# Design review: a nanobody against profilin

Target, profilin from Sauria: MAGWQSYVDNLMCDGCCQEAAIVGYCDAKYVWAATAGGIFQSITPVEIDMIVGKDREGFFTNGLTLGAKKCSVIRDSLYVDGDCTMDIRTKSQGGEPTYNVAVGRAGRVLVFVMGKEGVHGGGLNKKAYSMAKYLRDSGF

Starting nanobody (VHH): QVQLVESGGGLVRTGGSLRLSCAASGSDSSIIGAKWYRQAPGLQREWIATILPEGYKKYASSVEGRFTGSRENEETVYLYLNNLEPEDTAVYYCEVMLVRRLDPYWGQGTQVTVSS

The site combined two parts of profilin: the N-terminal stretch from Met1 to Asp14, including helical Ser6, Tyr7 and Asn10, and the C-terminal helix and tail bearing Tyr134, Ser138 and Phe140. All three of the nanobody's binding loops (CDRs) took part. Residues are numbered sequentially along each chain, not by an antibody scheme. Every structure and outcome here was computed, not measured.

## K35S

The K35S variant was built from the starting design and was predicted to be a far weaker binder. In CDR1, Lys35 had rested against target Tyr134 and Ser138 and hydrogen-bonded to the latter. The variant could not be placed reliably on profilin. Serine can also hydrogen-bond, but probably lacked the reach.

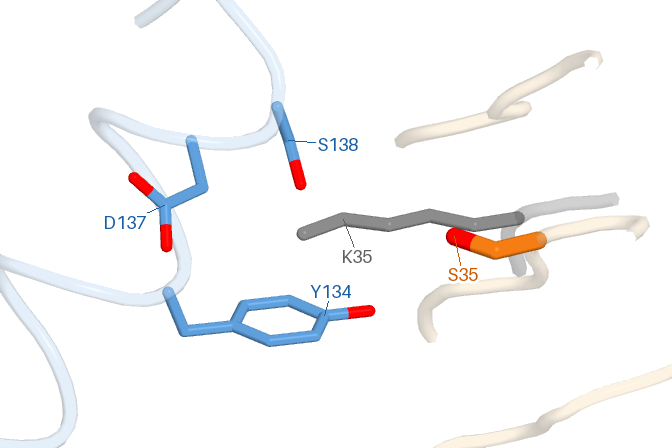
K35S beside target Tyr134, Asp137 and Ser138, with the old side chain gray, the new one orange and target residues blue. The close-ups each come from a single predicted structure, whose polar contacts are dashed; the description keeps to bonds found in a majority of the models.

## E54R

With E54R, the starting design remained much the better predicted binder. Glu54 in CDR2 had only grazed target Met1, Gly3 and Trp4, yet arginine left the binding orientation uncertain. The swap reversed the charge and added bulk, but the sparse original contacts did not explain so large a loss.

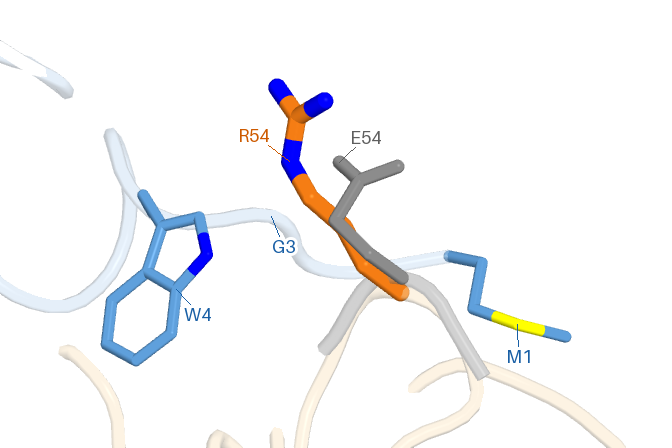
E54R near target Met1, Gly3 and Trp4.

## R101D

For R101D, predicted affinity fell relative to the starting design. This CDR3 position hydrogen-bonded through its backbone to target Asn10 both before and after, so the contacts did not account for the decline. One possibility is that a negative charge was unwelcome near a target surface carrying Asp9 and Asp14.

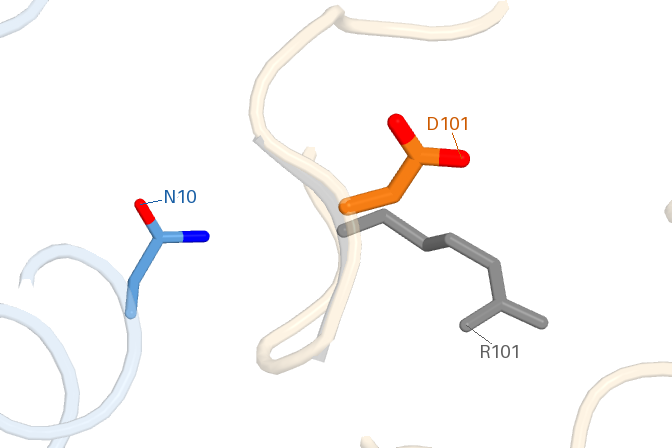
R101D beside target Asn10.

## P53F and M97Y

Pairing P53F with M97Y sharply decreased modelled affinity compared with the starting design. Pro53 in CDR2 had sat against target Gly3 and Tyr7, and Met97 in CDR3 against target Tyr134. No dependable complex emerged with the two aromatic rings. Either could have crowded the interface, but their effects could not be separated.

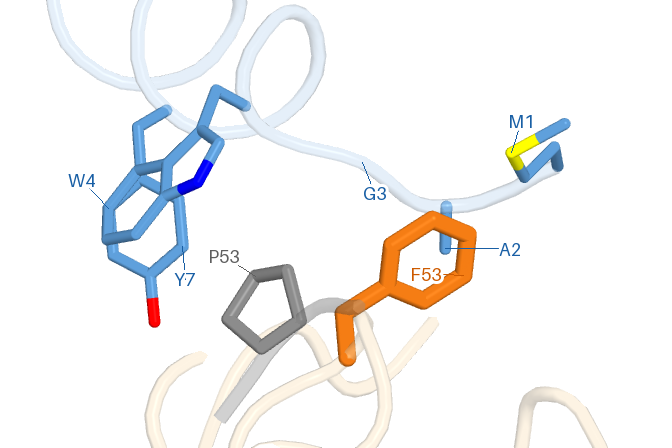
P53F, with the variant laid onto the earlier design's pose, beside target Met1 through Trp4 and Tyr7.

## I32L

The prediction for I32L was that binding went far down from the starting level. Ile32 in CDR1 had nestled against target Ser6, Tyr7 and Asn10, its backbone hydrogen-bonding to Tyr7. With leucine, the placement became doubtful. The two side chains share size and hydrophobicity but branch at different carbons, suggesting that shape mattered here.

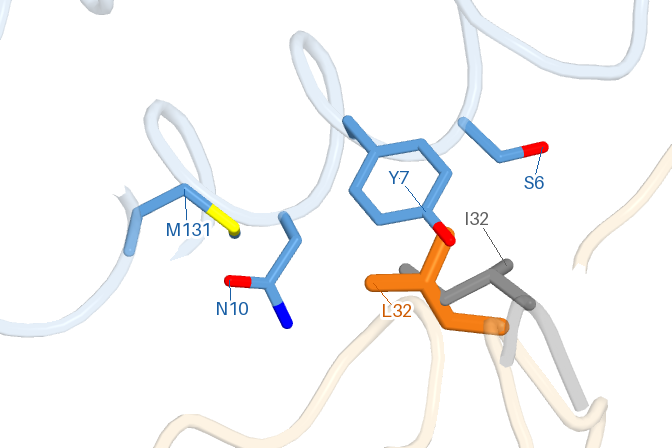
I32L among target Ser6, Tyr7, Asn10 and Met131.

## Y56D

The Y56D variant, also made from the starting design, was computed to bind much more weakly. Tyr56 in CDR2 had leaned on target Phe140, whereas the variant had no well-defined binding mode. A short, charged aspartate was probably a poor substitute for a ring beside that nonpolar side chain.

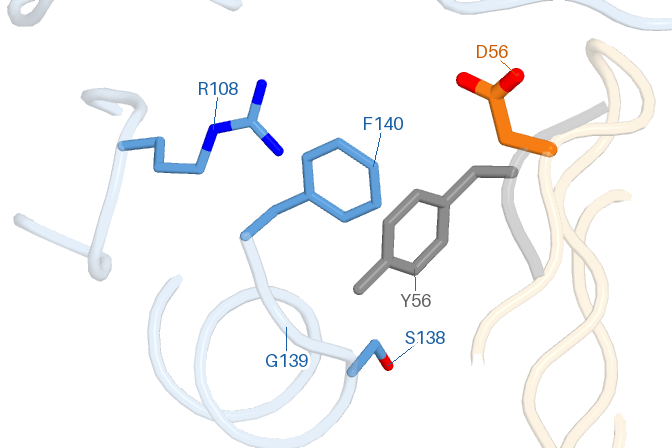
Y56D near target Arg108, Ser138, Gly139 and Phe140.

## R100E

Against R100E, the starting design stayed the better binder in the prediction. Both arginine and glutamate at this CDR3 position merely brushed target Cys13, leaving no lost contact to blame. As with R101D, an acid replaced an arginine near an acidic stretch of profilin, so electrostatics may have contributed.

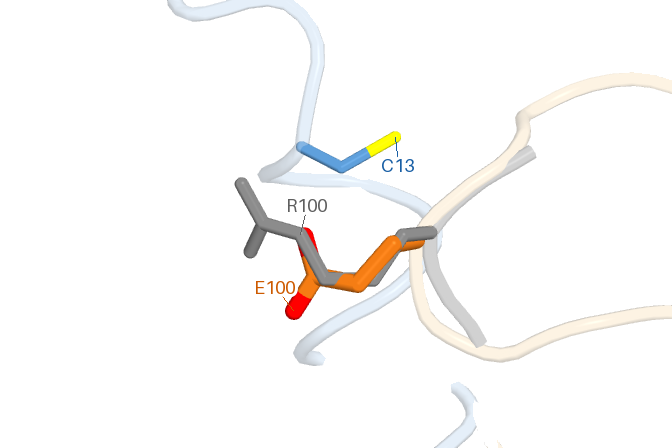
R100E beside target Cys13.

## I32R

For I32R, expected affinity fell steeply relative to the starting design. The fit of binder Ile32 against target Ser6, Tyr7 and Asn10 gave way to an unreliable placement. Arginine is long and charged, but leucine had also fared badly, so loss of isoleucine's shape was the simpler explanation.

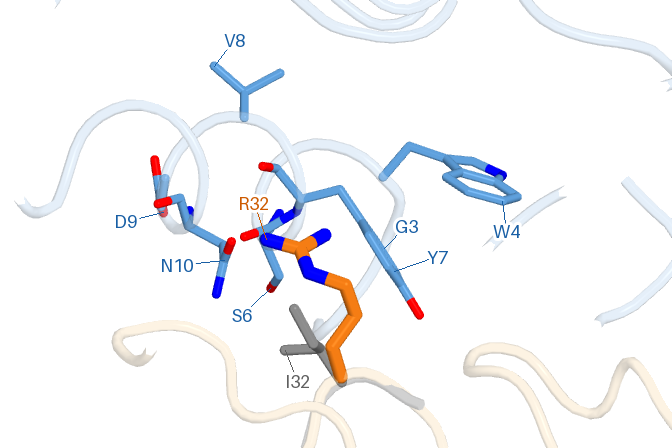
I32R, with the variant laid onto the earlier design's pose, beside target residues including Ser6, Tyr7 and Asn10.

## K35L

Variant K35L showed greatly decreased predicted affinity against the starting design, and no trustworthy complex. Leucine offered hydrocarbon surface for target Tyr134, but its side chain could not replace the hydrogen bond to target Ser138. Together with K35S, this suggested that the position needed both length and a polar tip.

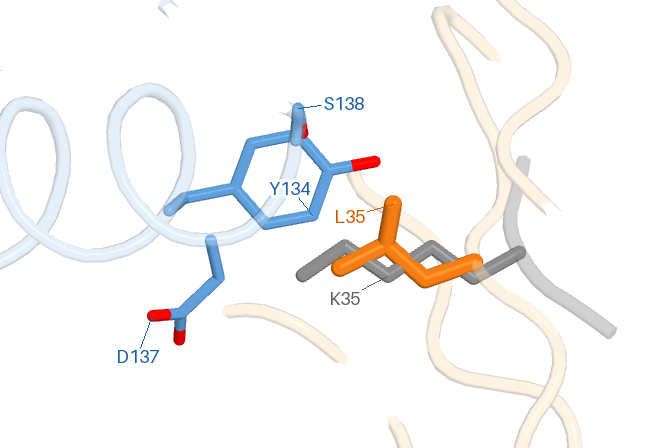
K35L beside target Tyr134, Asp137 and Ser138.

## Y56F

For Y56F, predicted binding was up on the starting design. Binder Phe56 kept the contact with target Phe140 and added one with Gly139. Nearby, binder Thr50 gained a hydrogen bond to the backbone of target Ser138, while binder Leu52 lost contact with that serine. Set beside Y56D, this implied that the ring was useful and the hydroxyl dispensable. The Y56F variant became the current lead.

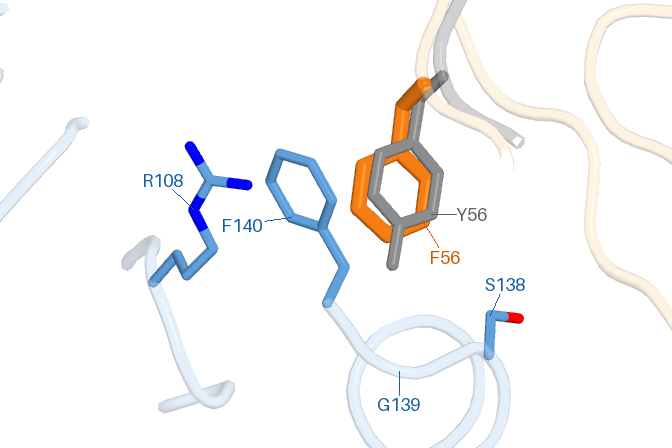
Y56F near target Arg108, Ser138, Gly139 and Phe140.

## I32K and G33D

The variant adding I32K and G33D to the current lead was predicted to be far weaker. In CDR1, Ile32 had fitted against target Ser6, Tyr7 and Asn10, while Gly33 had lightly touched target Tyr7 and Tyr134. The new complex was too uncertain to interpret. Burying charges near those rings could have been costly, although neither swap was tested alone.

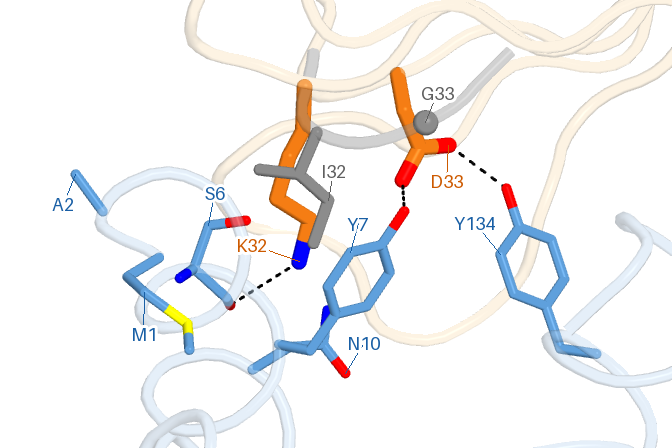
I32K and G33D with target residues including Ser6, Tyr7, Asn10 and Tyr134.

## P53E and L102I

With P53E and L102I together, the current lead remained the better modelled binder. Its Pro53 had contacted target Ala2, Gly3, Trp4 and Tyr7, whereas Glu53 made a hydrogen bond to target Ser6 instead. In CDR3, Ile102 kept leucine's contacts with target Cys13 and Asp14. Binder Thr50 lost its hydrogen bond to target Ser138, and binder Pro104 its contact with target Tyr134. The new polar bond apparently did not repay these losses, but neither swap could be singled out.

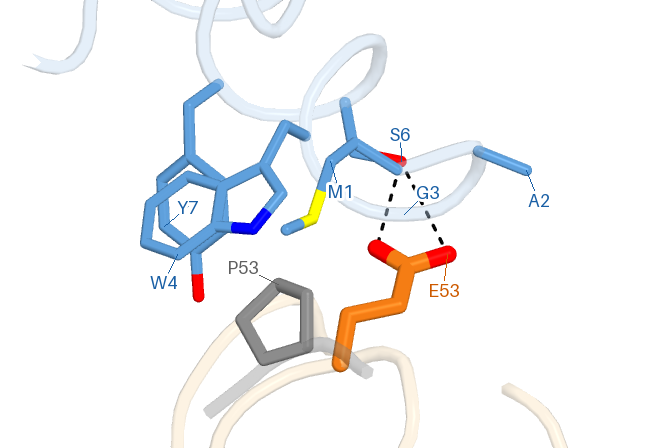
P53E beside target Met1 through Trp4, Ser6 and Tyr7.

## M97L

For M97L, computed affinity rose relative to the current lead. Binder Met97 had lain against target Tyr134, and Leu97 reached target Tyr7 as well. Its branched, nonpolar end thus bridged tyrosines from both helices, a plausible source of the gain. The current lead now carried Y56F and M97L.

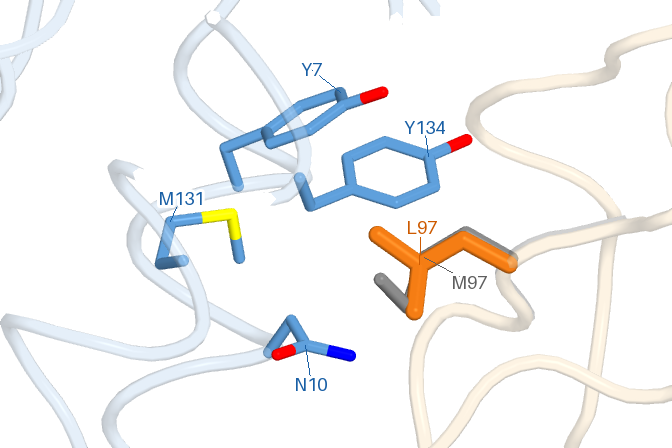
M97L among target Tyr7, Asn10, Met131 and Tyr134.

## P53V

Variant P53V roughly matched the current lead in predicted affinity. Valine kept proline's contacts with target Gly3 and Tyr7, but not Trp4. Binder Glu54 settled against target Gly3, while binder Thr50 lost its hydrogen bond to the backbone of target Ser138. One compact, nonpolar residue seemed able to stand in for another, and the lead stayed unchanged.

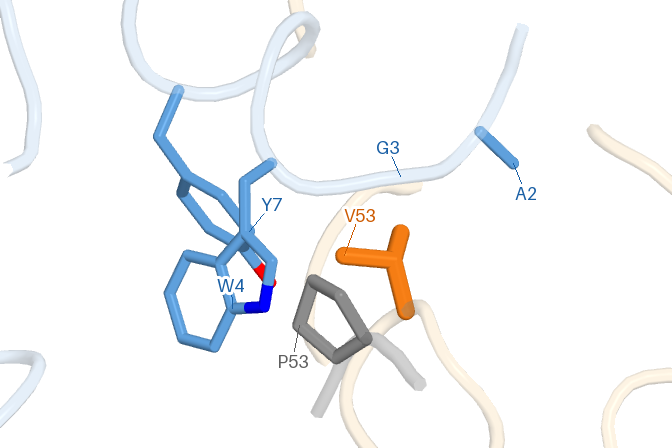
P53V beside target Ala2, Gly3, Trp4 and Tyr7.

## P53V and E54K

For P53V with E54K, predicted binding was up on the current lead. Binder Val53 met target Ala2, Gly3, Trp4 and Tyr7. Where binder Glu54 had only skimmed target Gly3 and Trp4, Lys54 lay against both and formed a backbone-to-backbone hydrogen bond with target Ala2. Binder Thr50 again lost its bond to target Ser138.

Since P53V alone had been neutral, the gain pointed to E54K, at least alongside valine. Positive charge was not a sufficient explanation, because E54R had fared very badly in the starting design. Lysine's slimmer tip or the altered surroundings may have let the loop sit closer to profilin's N-terminus. Both swaps were kept.

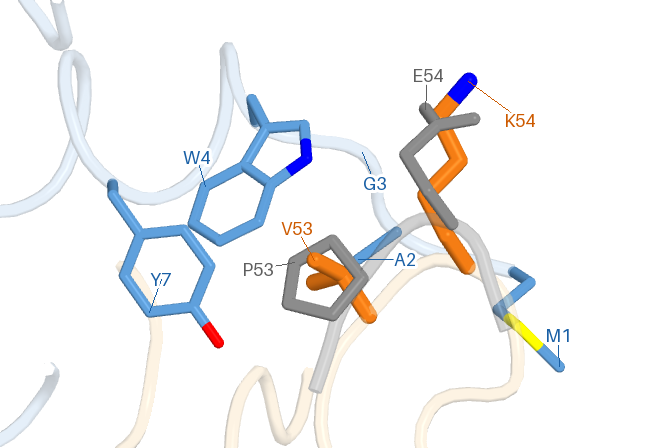
P53V and E54K beside target Met1 through Trp4 and Tyr7.

## The resulting design

The best design carried P53V, E54K, Y56F and M97L. It was predicted to bind far better than the start, with a confidently modelled interface.

Final sequence: QVQLVESGGGLVRTGGSLRLSCAASGSDSSIIGAKWYRQAPGLQREWIATILVKGFKKYASSVEGRFTGSRENEETVYLYLNNLEPEDTAVYYCEVLLVRRLDPYWGQGTQVTVSS

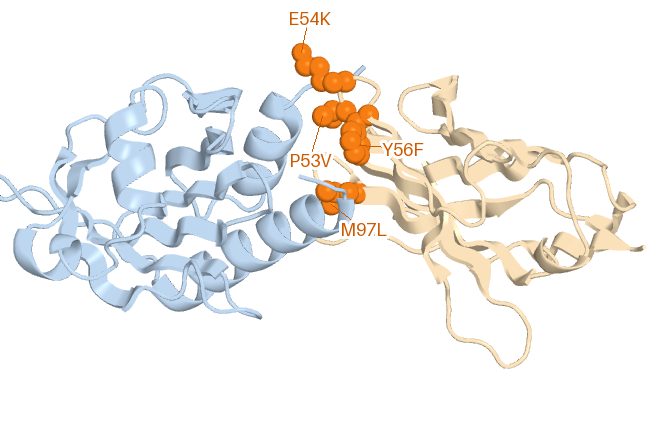
The whole final complex, with profilin pale blue, the nanobody pale orange and side chains that differ from the start as orange spheres.

## What the predictions favored

The predictions favored keeping two CDR1 residues: Ile32, shaped to target Ser6, Tyr7 and Asn10, and Lys35, reaching along target Tyr134 to hydrogen-bond with Ser138. In CDR3 they favored a branched, nonpolar Leu97 between target Tyr7 and Tyr134, while the backbones of binder Leu98 and Arg101 retained hydrogen bonds to target Asn10. In CDR2 they favored a phenyl ring at 56 against target Phe140, a compact nonpolar residue at 53, and Lys54 beside Val53 against profilin's N-terminus.

They disfavored every tested replacement of binder Ile32 or Lys35, even the conservative I32L, along with aspartate at 56, acids in place of Arg100 or Arg101, and arginine at 54 in the starting background. Aromatics at binder positions 53 and 97, and acids at 33 and 53, also warranted caution, although these were tried only in paired swaps.